# A nanobody against a Flavobacterium RelE/ParE family toxin

The target is a type II toxin-antitoxin system RelE/ParE family toxin from Flavobacterium sp.

Target sequence: MKATFRISAKAREDIDTIWRYTFENWSLNQANYYYRLLFQEINPIVSDVNCGKDIGFIKPGYRQFKVKSHLIIYRIAEDGIVEVIRVLHQMMDISNQI

Starting nanobody, numbered sequentially along the chain: QVQLQESGGGLVQSGGSLRLSCAASRNISSFFSIGWYRQAPGNQRELVASIFSNGIIDYVDSVKGRFTISRDIAENTVYLQMNSLNPEDTAVYYCKGLIERGFIFTQYWGKGTQVTVSS

Modelled complex:
């Protein structure tokens, strides 16, 4: 059972920033929906760690998983636990952010 | 060890109501989130509703306006009030808790409670 995962301090900040941006530019309902969606979409990653796109050419061992207009950037830590490193807008240059 | 115990499932006629309870062995205010999921035969387990410690609540579209998630800190229980039930709501309903400690998130599942809606 894949019961545990990590979210880095920076990824938590990313998610909070996304919530605030969504609230300010759309609505509370959309912000709440997107917040829940981002956490929900970690489940597929934990269930099948290879489901994301390999971005090892940027940083070895890293993968990305698309959620709407954002990318969950993650890796498999040495203890086998999925570690979410960042949650970035798809238009961002990933190499500057990781 | 965290334990979650669902109750309140059963057989109900279409249009009826049920209230599910999820009792936690740990203070529910210590959970990052608590939610309800359901799984019908032959389907994947799907989210129904979530309540986060920061007050964020979200529902899947198919239950909006019919289902209400709430928590009672004094009773250490999270509820799912299900109104206007239809046969499509028939499933095993699971309570899920998510606890954060030192950036590690751990998921806990209850054993589920059967809800059956007859026409």
């Amino acid at each position: 059972m894949k019961a545990t995962f990590r979210i880095s301090a920076k990824a938590r900040e990313d998610i909070d920033t996304i919530w605030r941006y969504t609230f300010e530019n759309w609505s509370l309902n959309q912000a709440n929906y997107y917040y829940r969606l981002l956490f929900q979409e970690i489940n597929p990653i934990v269930s099948d760690v290879n489901c994301g796109k390999d971005i090892g050419f940027i940083k070895p061992g890293y993968r990305q998983f698309k959620v709407k207009s954002h990318l969950i950037i993650y890796r498999i830590a040495e203890d086998g636990i999925v570690e979410v490193i960042r949650v970035l807008h798809q238009m961002m240059d990933i190499s500057n952010q990781i | 060890q965290v334990q979650l115990q669902e109750s309140g499932g059963g057989l109900v006629q279409s249009g009826g109501s049920l209230r599910l309870s999820c009792a936690a062995s740990r203070n529910i205010s210590s959970f990052f989130s608590i939610g309800w999921y359901r799984q019908a035969p032959g389907n994947q387990r799907e989210l129904v509703a979530s309540i986060f410690s920061n007050g964020i609540i979200d529902y899947v579209d198919s239950v909006k306006g019919r289902f209400t998630i709430s928590r009672d800190i004094a009773e250490n229980t999270v509820y799912l009030q299900m109104n206007s039930l239809n046969p499509e709501d028939t499933a095993v309903y699971y309570c899920k808790g998510l606890i954060e400690r030192g950036f590690i998130f751990t998921q806990y599942w209850g054993k589920g409670t059967q809800v059956t809606v007859s026409s």

Every structure and change in binding described here is a computational prediction rather than a measurement.

## The CDR3 strand and the CDR2 face

The predicted effect of Q107S on binding, judged against the starting design, is neutral. In the binder's CDR3, Q107 makes a backbone-to-backbone hydrogen bond with target A3 and rests against target F5. Serine keeps that bond and trades the packing for a hydrogen bond to the A3 backbone, while binder T106 shifts from target T4 to K2. These changes may cancel, and the starting sequence remains the working design.

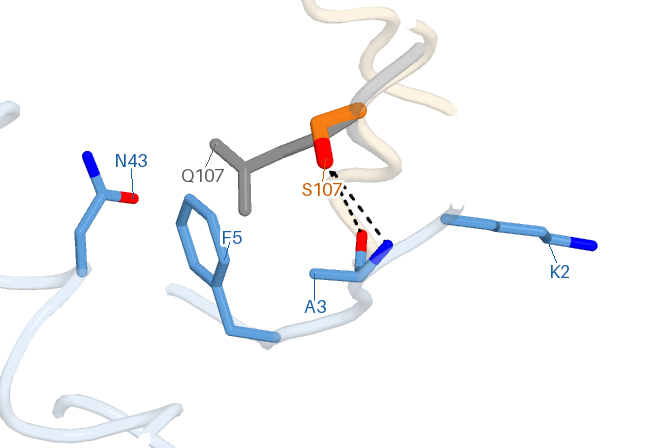
Q107S beside target K2, A3, F5 and N43, with the old side chain gray, the new one orange and target residues blue. The close-ups each come from a single predicted structure, whose polar contacts are dashed; a bond that most other predictions lack is treated as absent in the text.

Were the binder to take on F52W+F103G+L104I's reverse at 104, that is F52W+F103G+I104L, the expected result would be an improvement in binding. In CDR2, W52 offers a larger ring to the same target residues, Y35, R36 and F39. G103 gives up contact with target A9 but keeps the backbone bond to I7, and L104 lies against target R6 and I81 instead of T4 and R6. Binder Q107 gains a hydrogen bond to target N43, while binder D58 loses some packing. No single mutation can take the credit, and all three enter the working design.

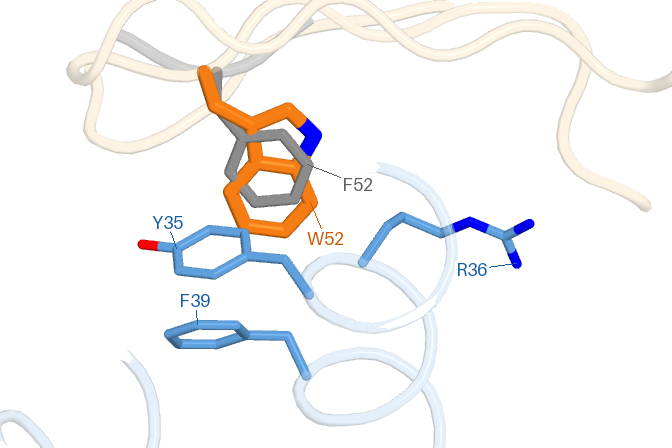
F52W among target Y35, R36 and F39.

Candidate I57V+D58G+F105Q has far lower predicted affinity than the working design. It cannot be placed reliably on the target, so only the old contacts offer clues. Binder I57 merely grazes target N32, but D58 forms a salt bridge with target R36, and F105 nestles among target F5, I7, R12 and F39. Removing the charge, the ring or both could explain the drop.

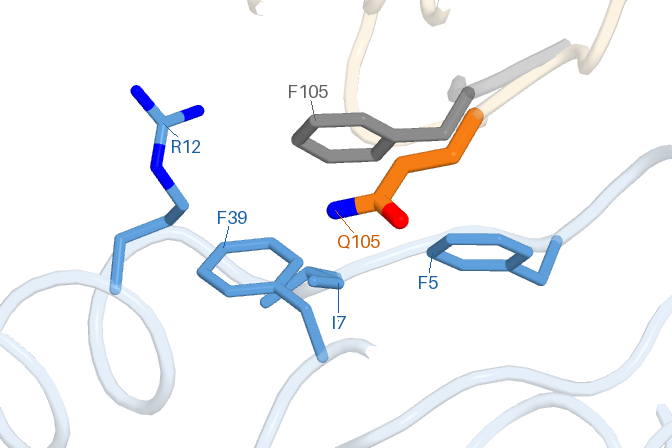
F105Q laid onto the earlier design's pose, near target F5, I7, R12 and F39.

Judged against the working design, the modelled effect of Y108W is neutral. This CDR3 tyrosine has no consistent partner, and tryptophan only brushes target M1 and K2, probably burying little extra surface. Binder Q107 also settles against target F5, but the mutation is not kept.

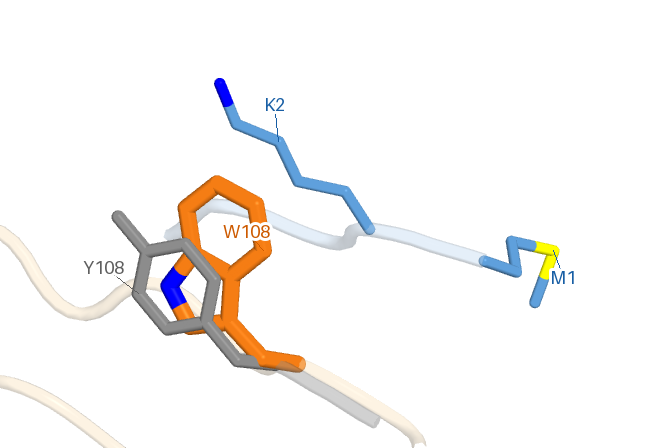
Y108W next to target M1 and K2.

## CDR2 and neighbouring CDR1

Were the binder to take on N54Y, the predicted result would be a large loss of binding. N54 in CDR2 hydrogen-bonds to Y35 on a target helix. Tyrosine packs against Y35 instead, and binder I56 loses its own contact there, although binder D58 gains packing with target R36. A bulky ring seems a poor substitute for a small polar partner, so N54 stays.

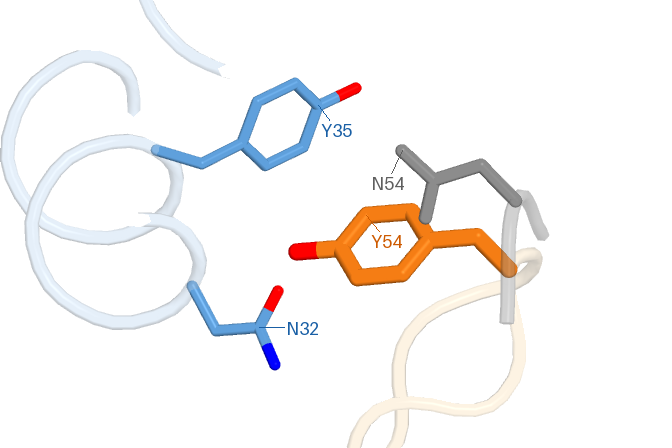
N54Y beside target N32 and Y35.

Candidate I34M has higher computed affinity than the working design. Neither isoleucine nor methionine at this CDR1 position touches the target consistently, and the contact gained lies elsewhere, between binder D58 and target Y33. The contacts do not really explain the gain, though a flexible methionine might adjust the nanobody's internal packing. M34 joins the working design.

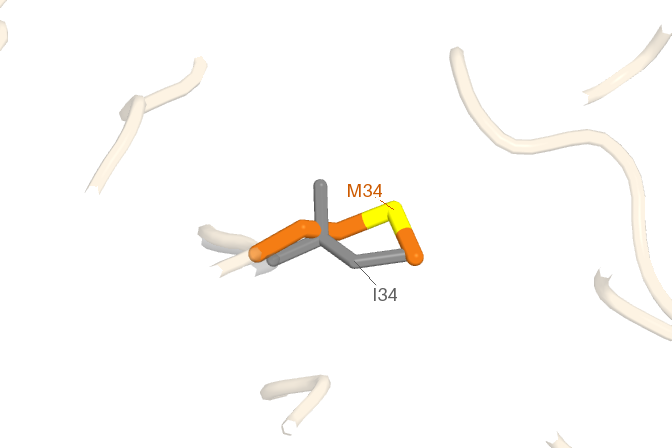
I34M, with no target residue close enough to be drawn.

The predicted effect of N54P on binding, set against this updated design, is a reduction. Proline lacks asparagine's side-chain amide, and the hydrogen bond to target Y35 disappears with nothing in its place. Two very different replacements now suggest that this bond matters.

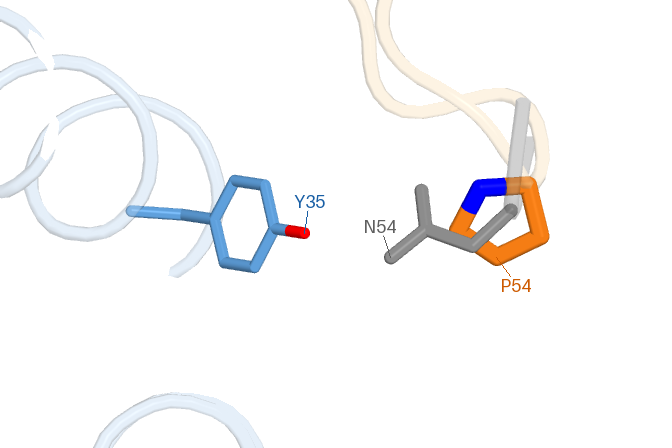
N54P near target Y35.

With I56M+I57V+D58R, the binder would be expected to suffer a large loss of binding. In the working design, I56 sits against target W19, N32 and Y35, the I57 backbone bonds to target N32, and D58 touches target N32 and Y33 while pairing with R36. The candidate has no dependable bound structure. Repulsion between the new arginine and target R36 is a plausible cause, but cannot be separated from the other mutations.

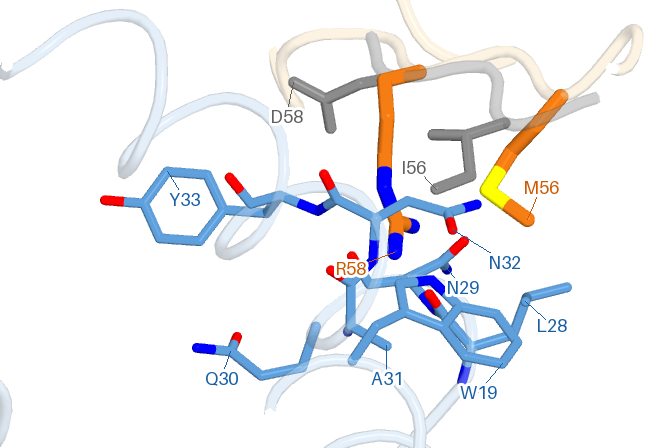
D58R and I56M laid onto the earlier design's pose, with target residues including W19, N29, N32 and Y33.

## CDR3 along the target's strand

Candidate N54Q+G103Y+L104I has much lower modelled affinity than the working design. Y103 keeps the backbone bond to target I7 and adds contact with A9. However, Q54 loses the bond to target Y35, and I104 only skims the strand where leucine meets target R6 and I81. CDR2 also sheds contacts with target W19, N32 and Y33, and a new backbone bond from binder W109 to target M1 apparently fails to compensate. Even with an amide retained at 54, side-chain length may matter.

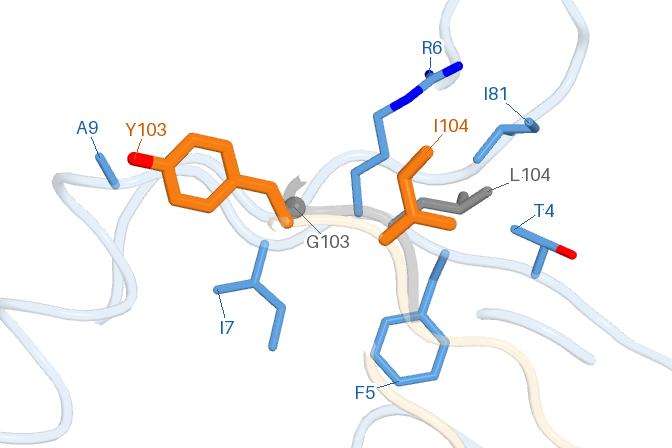
G103Y and L104I along target T4, F5, R6, I7, A9 and I81.

The computed effect of Y108W, now judged against the design carrying M34, is again neutral. Here tyrosine already leans on target K2 and tryptophan does likewise, while contact with target T4 passes from binder T106 to L104. Either ring seems adequate beside the lysine, and Y108 stays.

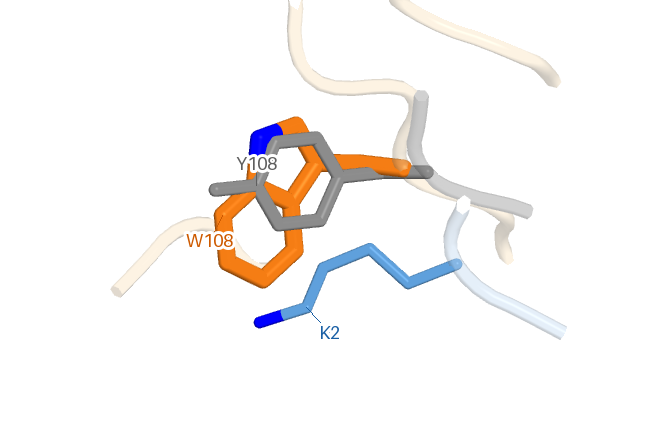
Y108W beside target K2.

Were the binder to adopt I57T+G103Y+F105G, the prediction is a large loss of binding. No trustworthy placement emerges. All three original residues make hydrogen bonds through their backbones, which the replacements could in principle keep. Glycine, however, removes the whole ring that lies among target F5, I7, R12 and F39, making F105G the likeliest cause, though it is not tested alone.

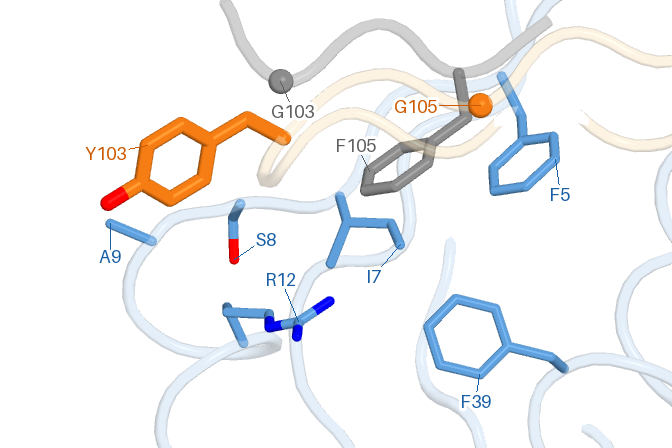
F105G and G103Y with target F5, I7, S8, A9, R12 and F39.

Candidate L104I has lower predicted affinity than the working design. Leucine fits against target R6 and I81, whereas isoleucine makes only glancing contact with these and with T4 and F5. Binder T106 also loses target K2. The two side chains are equal in size, so shape is the likely issue: isoleucine branches closer to the backbone. This isolated reversal supports keeping L104.

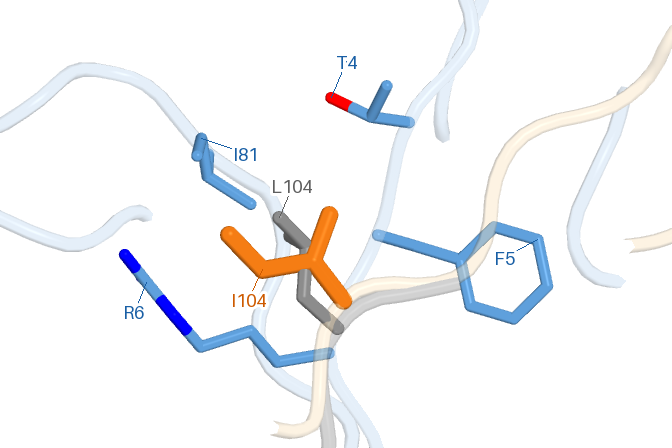
L104I near target T4, F5, R6 and I81.

## The target's helices and their arginines

The expected effect of W52F+D58N+L104I on binding is a reduction. F52 still meets target Y35, R36 and F39. N58 loses the salt bridge but lies against target N32 and R36 and hydrogen-bonds to the backbone of N32 and Y33. I104 exchanges target R6 and I81 for T4, binder G103 loses its bond to target I7, and binder F105 parts from target F39. With both loops disturbed, the cost cannot be assigned to one mutation.

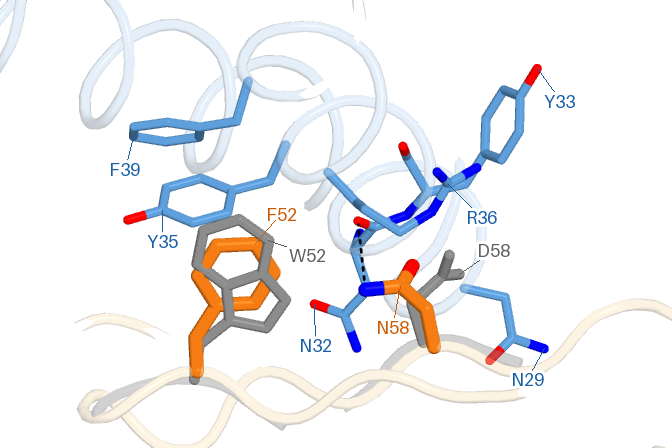
D58N and W52F among target N29, N32, Y33, Y35, R36 and F39.

Were the binder to carry E100R, the modelled result would be a large loss of binding. E100 in CDR3 forms a salt bridge with R12 on a target helix, and arginine puts a positive charge beside that positive residue. Smaller shifts follow, including binder D58 leaving target Y33, but turning attraction into repulsion is the simplest explanation.

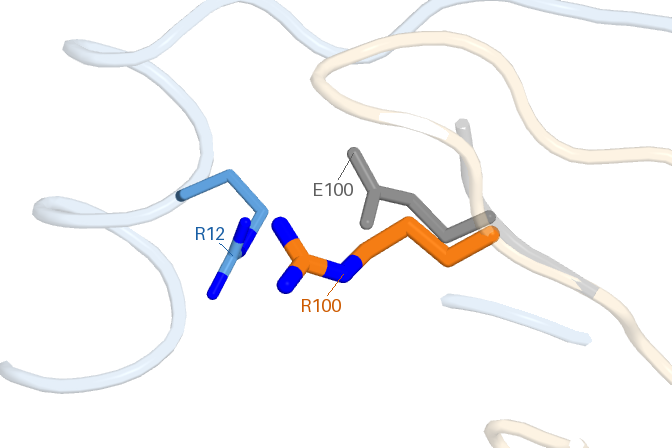
E100R beside target R12.

Candidate I56N has far lower computed affinity than the working design. Isoleucine lies against target W19, N32 and Y35, while asparagine scarcely reaches N32 and R36. The hydrogen bonds from binder N54 and I57 vanish too, as does the contact of binder F32 with target R12. A hydrophobic side chain on this aromatic patch probably holds the neighbouring polar groups in position.

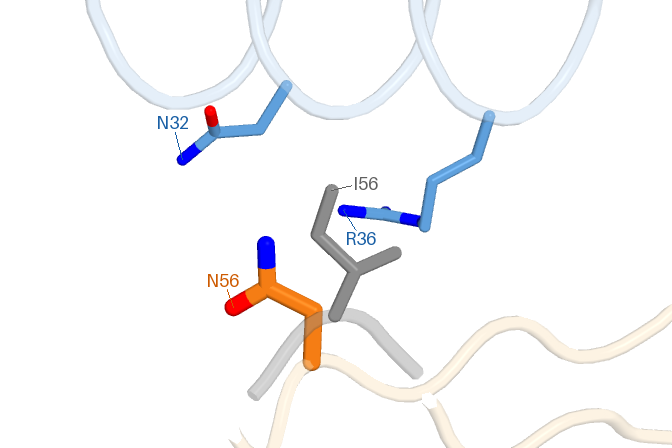
I56N near target N32 and R36, with the old binder laid onto the new pose.

## Where strand and helices meet

The predicted effect of F32M+I57F+L104F on binding is a steep reduction. In the working design, F32 in CDR1 covers target R12 and F39, the I57 backbone bonds to target N32, and L104 meets target R6 and I81. Losing one ring and adding others might spoil the fit, but the candidate yields no reliable complex, so the cause remains open.

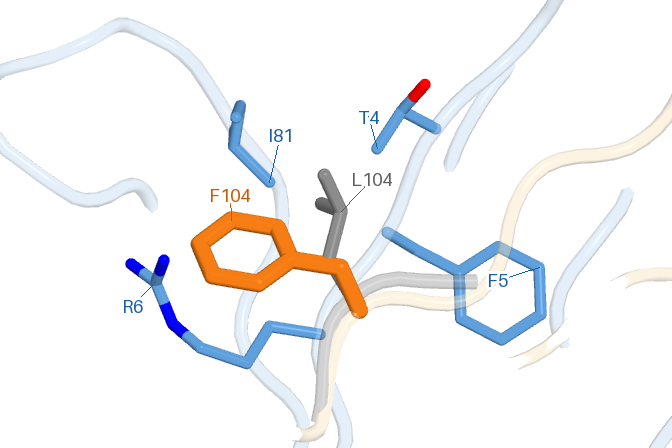
L104F with target T4, F5, R6 and I81.

Were the binder to take on F105D, a large loss of binding would be expected. Phenylalanine spans F5 and I7 on the target's strand and R12 and F39 on its helices, and with aspartate no convincing bound arrangement is found. A short, charged side chain presumably cannot fill this largely hydrophobic site, even with R12 nearby. That reading also fits the candidates containing F105Q and F105G.

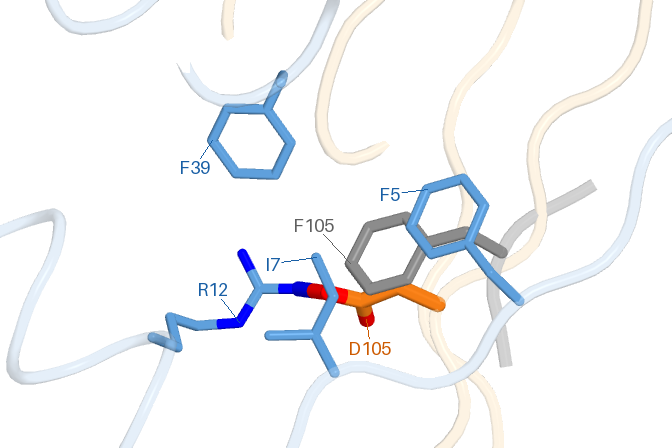
F105D among target F5, I7, R12 and F39.

## The whole interface

The best design overall carries I34M+F52W+F103G+I104L. It is predicted to bind far better than the starting nanobody, and its interface is modelled with confidence.

Final sequence: QVQLQESGGGLVQSGGSLRLSCAASRNISSFFSMGWYRQAPGNQRELVASIWSNGIIDYVDSVKGRFTISRDIAENTVYLQMNSLNPEDTAVYYCKGLIERGGLFTQYWGKGTQVTVSS

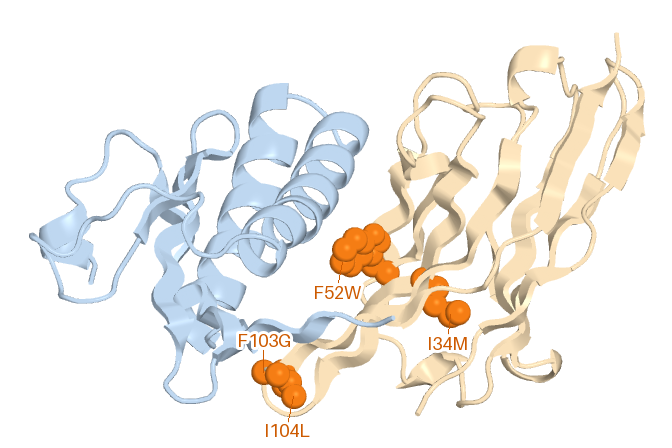
The final complex, with the target pale blue, the binder pale orange and the side chains that differ from the start as orange spheres.

The predictions favor a CDR3 whose backbone pairs with target A3, F5 and I7, with an aromatic F105 between strand and helices and leucine rather than isoleucine at 104. They favor acidic residues facing the target's arginines: E100 for R12 and, on less direct evidence, D58 for R36. In CDR2 they favor a hydrophobic I56 against target W19 and Y35, and a short hydrogen-bonding N54 beside Y35.

Binder M34 appears to help indirectly, while W52 and G103 are supported only as part of a group. Binder positions 107 and 108 tolerate the replacements tried. The changes to avoid are positive charge opposite the arginines, polar residues at 56 or 105, loss of the ring at 105, and replacements at 54 that give up its hydrogen bond.